Researcher: The target is a YceI family protein from an unclassified Caulobacter.

Target sequence: MRIALICGAAALALAGCGKPEASKTEKPATVVATAPEPGSEALEGFTTQPGLELFGYYMPQTEIQVVQWRLDHLHLGSPTEFEDWAAGRRTAAYAPVMMEFDDTKSPKKINELGQDVYAVRERVLPDAWRVTESEVAFVDNHPRLGKVSFQGALDRKALARAKAGDGEAVVLTGTLTVGEAVFTDLKFTWFGGD

Starting minibinder sequence: MRRRYRRFGRRRLDYLRIRRLLRRILREAFRDNPRAARAAREIKFAFYKAYKGRSIALARFAVLLDRLLEKFGLPEYIPGVERFIRREFR

A model of the two together, with the target as the first chain:
């Protein structure tokens, strides 16, 4: 089950890193993933294609956790919320592009619906983004999570089918970086509330 | 609050019914209050996360919806929401 998946991935990675081969330990740790994500290094300001109907909650299909921070969802706002942001009508608590994480070291509590949930959540409000009918990209320097960047491809046809009620297709695929951790080939389904 | 919904008995709602009810209830209840639009989205998302692929007794659904309305500072909508649910399930 979950333990077997974690043990397999962790054992392979740790065993590879811990091998007592002198040639491997002398390979510089300077094999830096120096391939910056295309587009993420070019992100300045807040660029949004007008009139996009992207509102909703984009739910990851896999568990994504960095230390205590577990990704809950990506939220994209309505066209009006993007327009307000572009016009300078902004808040420190909400943005039309934002990502939310649970603090899994926080205590659990029972919420209004009777579920155990973590008491503490962090919201990433990006420093910059680029949003088009086919791309969602953002960057942030978050006080607790560090550098956060995302680069994703929207599947416009899949999103249209999801809005029509045709199941839970993957509508967004992307790469998330949190600090030095990189998660590739992430897949998200969509919830729009109807 | 539990006594208000006791007469709904043991009728159960799957998530698809919950989703349809929330859409209709919140659209009607909040139609004249754009301030509530964000709360409506959060209420729908909370039920989605809690009840996707599951079911709930109707009476409990009504109690939990009341709790969320209170959480979001919208208790004045509770009577209208209760009236809608009673009408729908007569």

Modeller: All structures and binding outcomes here are predictions from modelled interfaces, not measurements.

Researcher: What happens with Ala50Ser, Lys52Tyr and Leu68Gln in the binder?

Modeller: This mutant is predicted to bind much more weakly than the starting design. Ser50, in helix 3, still rests against the target's Leu113 and Gln115. But the loop residue Lys52 gives up its salt bridge to the target's Glu168, and Gln68, in helix 4, loses leucine's contact with the target's Glu112. Either loss could matter, despite new hydrogen bonds nearby.

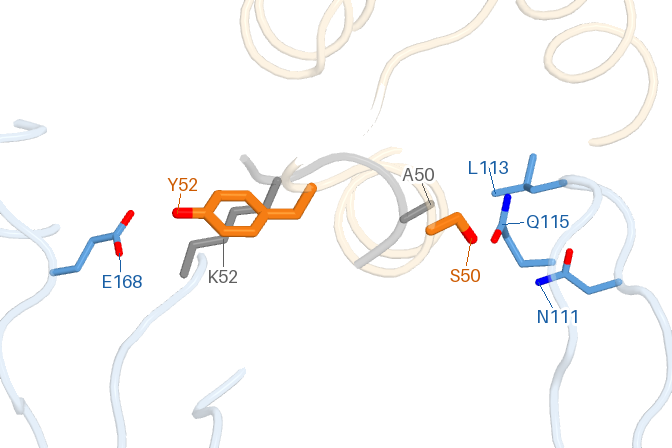
Ala50Ser and Lys52Tyr near the target's Leu113, Gln115 and Glu168, with old side chains gray, new ones orange and target residues blue. In every panel, a dashed line is a polar contact in that particular model; the text follows the consensus of the predictions, so the two can differ.

Researcher: How about Arg38Phe, Glu42Gln and Phe45Met, all in helix 3?

Modeller: Predicted binding is far weaker, with no reliable placement on the target. In the starting design, Arg38 pairs with the target's Glu81, Glu42 hydrogen-bonds to its Tyr57, and Phe45 lies against its Tyr57, Met59, His73 and Phe191. Losing two charges and an aromatic ring together leaves the cause open.

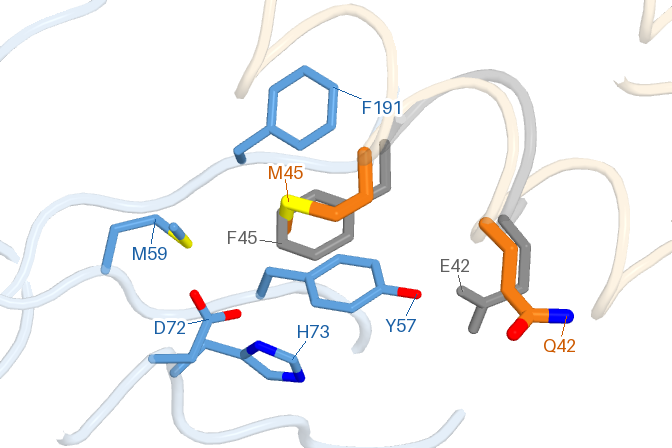
Phe45Met and Glu42Gln with the target's Tyr57, Met59, His73 and Phe191.

Researcher: And Glu42Leu, Phe45Asn and Leu68Pro?

Modeller: These are predicted to make it bind much more weakly, and the model cannot settle on a complex. Leucine's side chain cannot hydrogen-bond to the target's Tyr57, asparagine is small and polar for Phe45's largely hydrophobic site, and proline may disrupt helix 4.

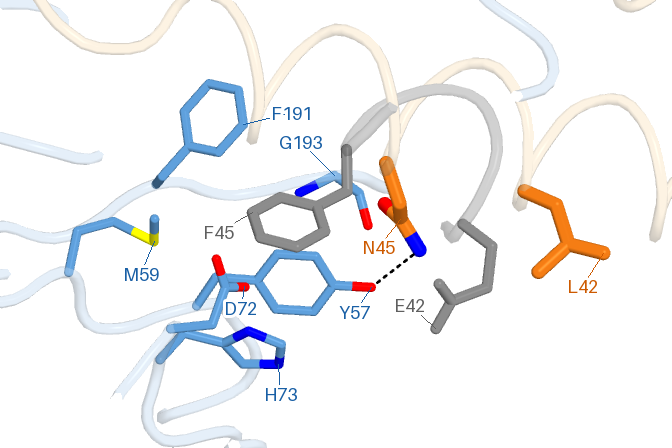
Phe45Asn and Glu42Leu with the target's Tyr57, Met59, His73 and Phe191.

Researcher: What do Tyr51Met, Arg67Leu and Leu68Ile do?

Modeller: The mutant is expected to bind far more weakly, so the starting design remains the current lead. In helix 3, position 51 loses its faint touch on the target's Leu113. In helix 4, Leu67 still meets the target's Glu112, and Ile68 still meets Glu112 and Leu113. Such similar contacts don't explain the drop.

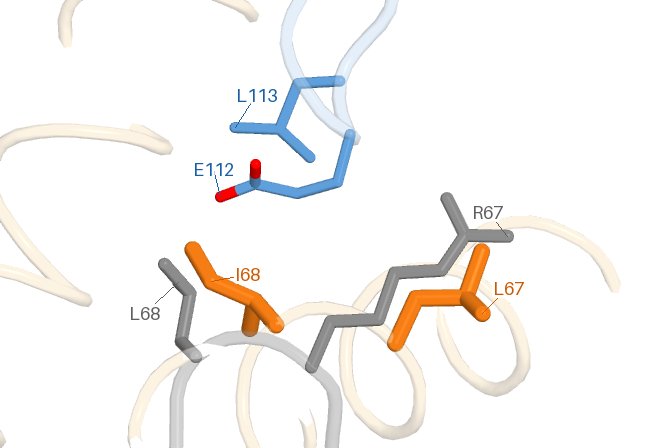
Leu68Ile and Arg67Leu beside the target's Glu112 and Leu113.

Researcher: What about Arg41Ala alone, in helix 3?

Modeller: It is predicted to bind more tightly and becomes the current lead. Arg41 lay against the target's Phe55 and formed a salt bridge with its Glu81. Alanine gives up that bridge but touches both Phe55 and Tyr57. The binder's Arg38, which also pairs with Glu81, gains a hydrogen bond to the target's His75. A small side chain may let the helix settle against the aromatic rings.

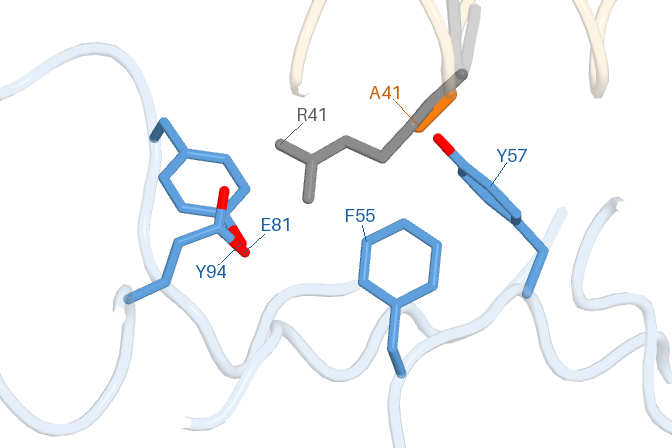
Arg41Ala with the target's Phe55, Tyr57, Glu81 and Tyr94.

Researcher: With Ala41 in place, how does Arg38Gln fare?

Modeller: It is predicted to bind more weakly than the current lead. Arg38 hydrogen-bonds to the target's His75 and Tyr94 as well as pairing with Glu81. Glutamine, shorter and neutral, only grazes this patch, suggesting that arginine's reach and charge matter.

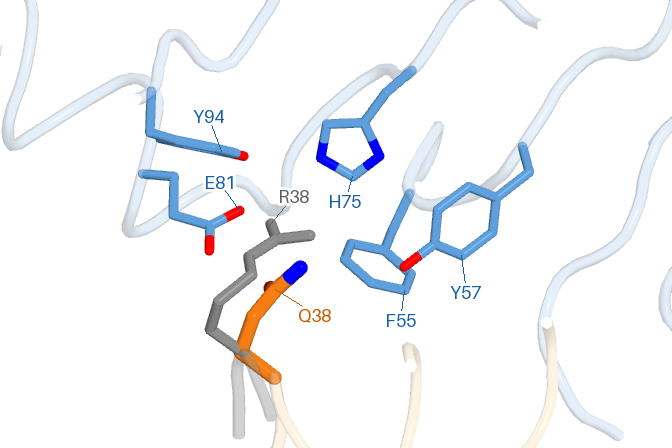
Arg38Gln with the target's His75, Glu81 and Tyr94.

Researcher: What comes of Tyr15Gln, Lys49Tyr and Arg54Pro?

Modeller: The prediction is much weaker binding, without a dependable bound arrangement. In the current lead, Tyr15 in helix 2 just brushes the target's Phe191, Lys49 in helix 3 forms a salt bridge with its Asp72, and the loop's Arg54 hydrogen-bonds to its Gln115. Removing those charged side chains could be costly, but their effects can't be separated.

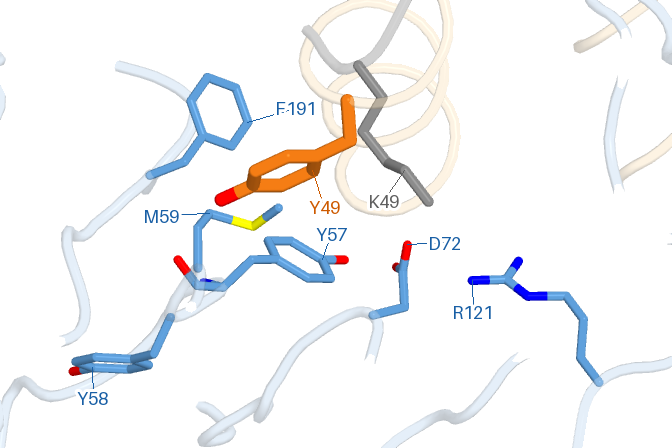
Lys49Tyr, laid onto the earlier design's pose, near the target's Met59, Asp72 and Arg121.

Researcher: Suppose the substitutions are Ala37Gly, Lys44Asn and Leu64Gln.

Modeller: That mutant is predicted to bind more tightly, and all three carry forward into the current lead. In helix 3, Asn44 keeps lysine's contacts with the target's Phe191 and Gly193, trading a salt bridge to Asp194 for a hydrogen bond to Gly193's backbone. The binder's Arg19, in helix 2, now pairs with Asp194. In helix 4, Gln64 still lies against the target's Leu113 and adds a hydrogen bond to its backbone. Position 37 makes no lasting contact either way. Amides suit exposed backbone, which may explain the gain, though no substitution is isolated.

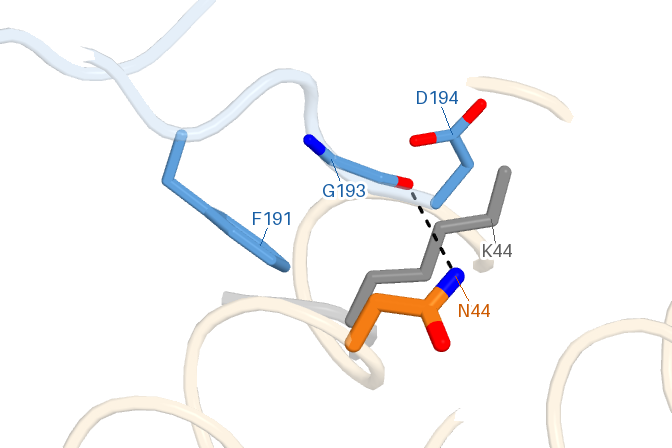
Lys44Asn with the target's Phe191, Gly193 and Asp194.

Researcher: What does Lys71Glu do in helix 4?

Modeller: It makes the design bind more weakly in the prediction. Lys71 forms a salt bridge with the target's Glu112, whereas glutamate keeps no stable contact. The binder's Gln64 and Arg67 also lose their hydrogen bonds to that loop's backbone, and Leu68 leaves Glu112. Repulsion between like charges plausibly loosens the whole patch.

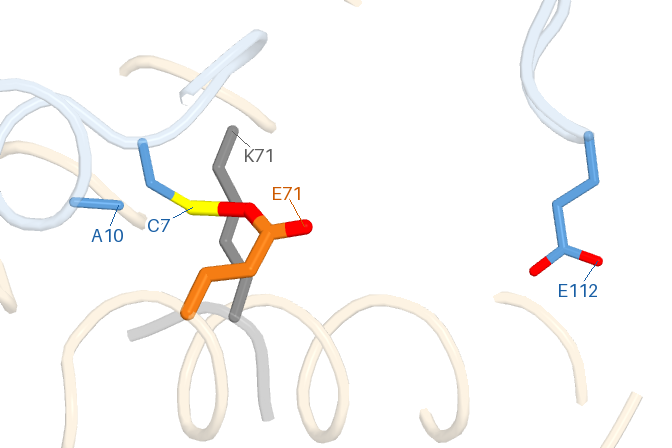
Lys71Glu with the target's Cys7, Ala10 and Glu112.

Researcher: And Ala40Val, Phe47Tyr and Gln64Leu?

Modeller: This mutant is predicted to bind more weakly. In helix 3, Val40 skims the target's Gly193 and Tyr47 meets its Leu113, much as their predecessors did. Restoring Leu64 removes the hydrogen bond to Leu113's backbone, and the binder's Arg67 loses hold of the target's Glu112. The binder's Tyr51 picks up a bond to Leu113's backbone, apparently without compensating. That fits a useful role for Gln64 without proving it.

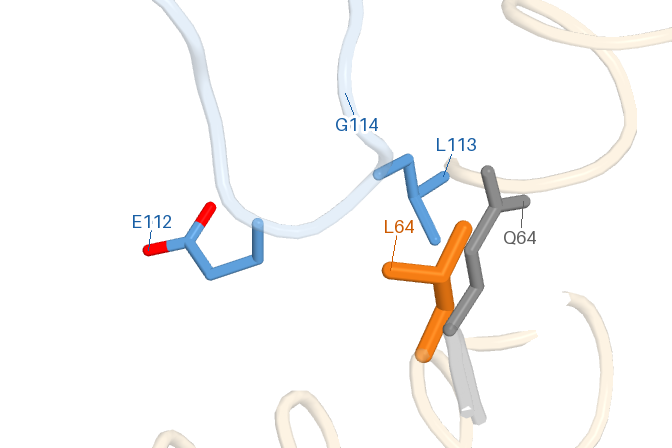
Gln64Leu beside the target's Glu112, Leu113 and Gly114.

Researcher: How do Ala41Thr, Lys49Arg and Tyr51Pro compare with the current lead?

Modeller: Together they are predicted to bind far more weakly, and no convincing complex emerges. Threonine adds bulk where Ala41 meets the target's Phe55, Tyr57 and Gly193. Arginine keeps the charge that pairs with the target's Asp72, but that site also lies near its positive Arg121. Proline may distort helix 3. Any of these could contribute.

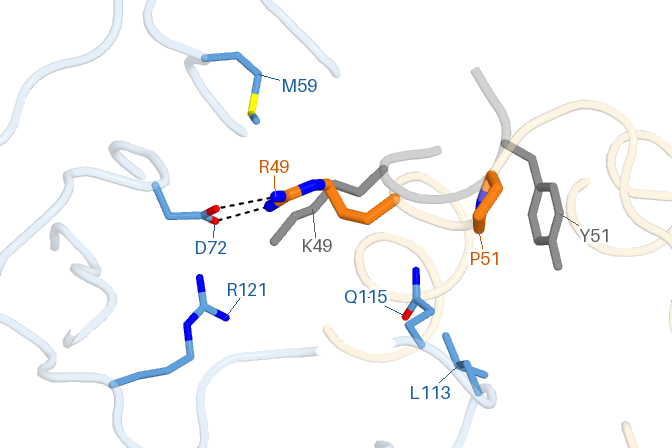
Lys49Arg and Tyr51Pro with the target's Asp72, Leu113, Gln115 and Arg121.

Researcher: What about Arg38Tyr by itself?

Modeller: Weaker binding is predicted. Tyrosine rests against the target's His75 and Tyr94 and hydrogen-bonds to its Arg123, but loses arginine's hydrogen bonds to His75 and Tyr94 and the salt bridge to Glu81. The binder's Arg19 also loses its bridge to the target's Asp194. As with glutamine, a neutral side chain seems unable to replace that network.

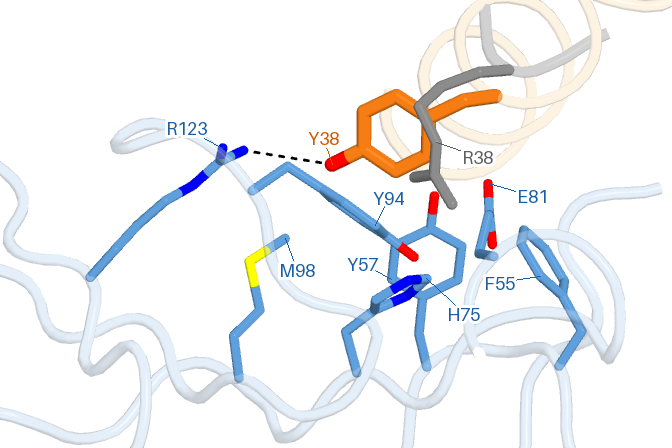
Arg38Tyr with the target's His75, Glu81, Tyr94 and Arg123.

Researcher: What happens with Glu42Asp, Phe45Leu and Arg67Asp?

Modeller: The mutant is expected to bind much more weakly. Asp42 keeps the hydrogen bond to the target's Tyr57 but no longer lies against it. Leu45 reaches the target's Tyr57 and Phe191 but misses Met59 and His73. Asp67 loses the bond to the backbone of the target's Glu112 and brings a like charge beside it. The shorter side chains and the reversed charge may all play a part.

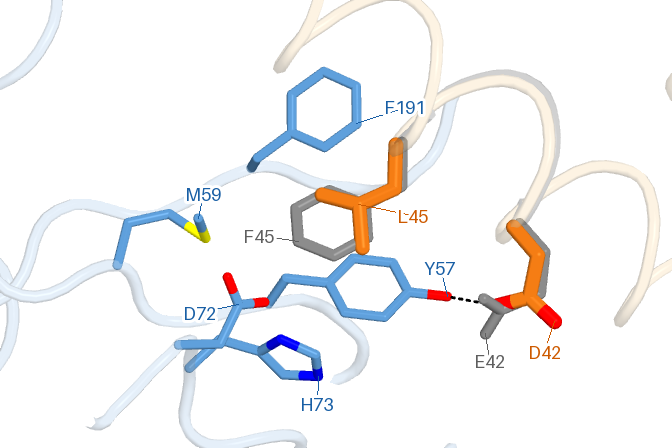
Phe45Leu and Glu42Asp with the target's Tyr57, Met59, His73 and Phe191.

Researcher: And Arg38His, Ala41Gly and Arg60Trp?

Modeller: The model has this one binding more weakly. His38 hydrogen-bonds to the target's Glu81, but the salt bridge and the bonds to His75 and Tyr94 are gone. Without alanine's methyl group, Gly41 hardly meets the target's Phe55, Tyr57 and Gly193. Position 60, in helix 4, has no consistent target contact with either residue, so the other two are likelier causes.

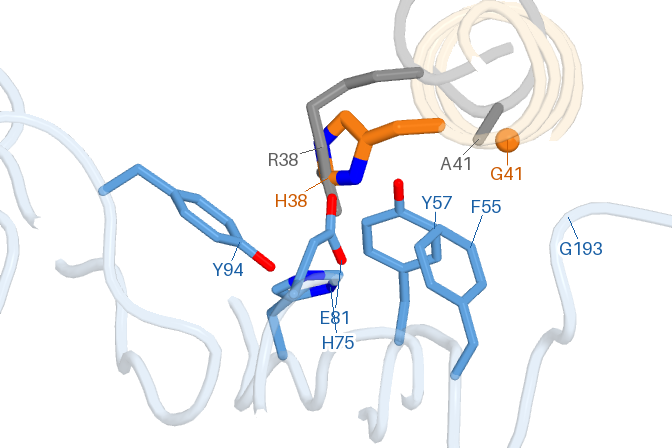
Arg38His and Ala41Gly with the target's Phe55, Tyr57, Glu81 and Tyr94.

Researcher: How does Leu68His fare alone?

Modeller: It is predicted to bind far more weakly. Leucine lies against the target's Glu112 and Leu113, while histidine keeps only Leu113. Every mutant altering position 68 fares much worse, even the one with isoleucine, so leucine's shape may matter as well as its hydrophobicity. Only histidine isolates the position, though.

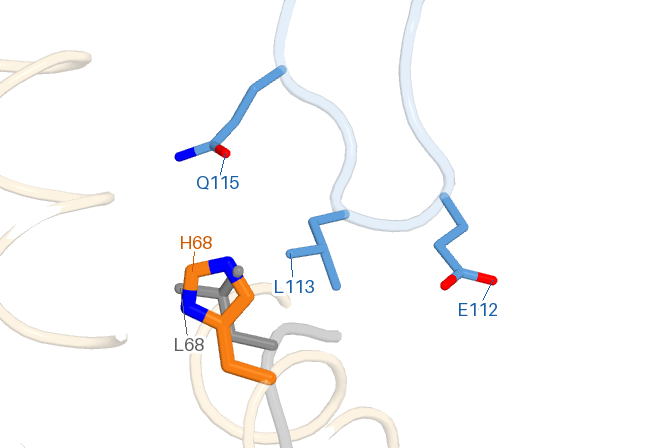
Leu68His beside the target's Glu112, Leu113 and Gln115.

Researcher: Which design is best overall?

Modeller: The one carrying Ala37Gly, Arg41Ala, Lys44Asn and Leu64Gln. It is predicted to bind much more tightly than the starting design, with a confidently modelled interface.

Final sequence: MRRRYRRFGRRRLDYLRIRRLLRRILREAFRDNPRAGRAAAEINFAFYKAYKGRSIALARFAVQLDRLLEKFGLPEYIPGVERFIRREFR

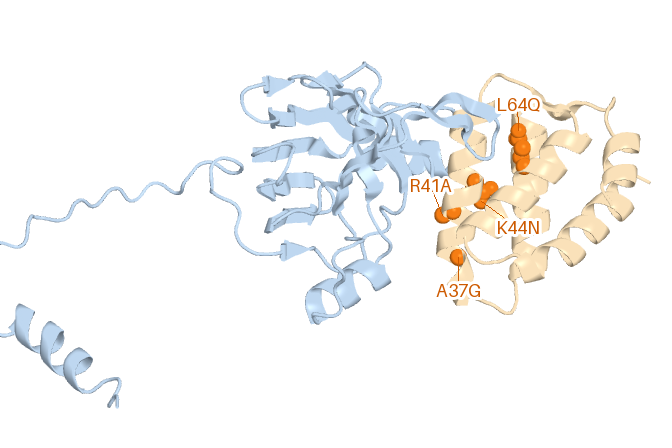
The final complex, with the target pale blue, the binder pale orange and side chains that differ from the start as orange spheres.

Researcher: What does this target want from a binder?

Modeller: Along binder helix 3, the predictions favor arginine at 38 for the target's His75, Glu81 and Tyr94, and a small alanine at 41 against its Phe55 and Tyr57. They also favor keeping Glu42 at the target's Tyr57, the aromatic Phe45 across its Tyr57, Met59, His73 and Phe191, and Lys49 and Lys52 opposite its Asp72 and Glu168, although those four change only in combinations.

Along helix 4, they favor leucine at 68 and lysine at 71 against the target's Glu112 and Leu113 loop, with Arg67 bonding to its backbone. Amides at binder positions 44 and 64 appear to suit the backbone of the target's Gly193 and Leu113, though they share the credit.

The predictions argue against replacing the binder's Arg38 or Leu68, or placing negative charge opposite the target's Glu112. Less directly, they discourage shrinking Phe45 or putting proline in the contacting helices.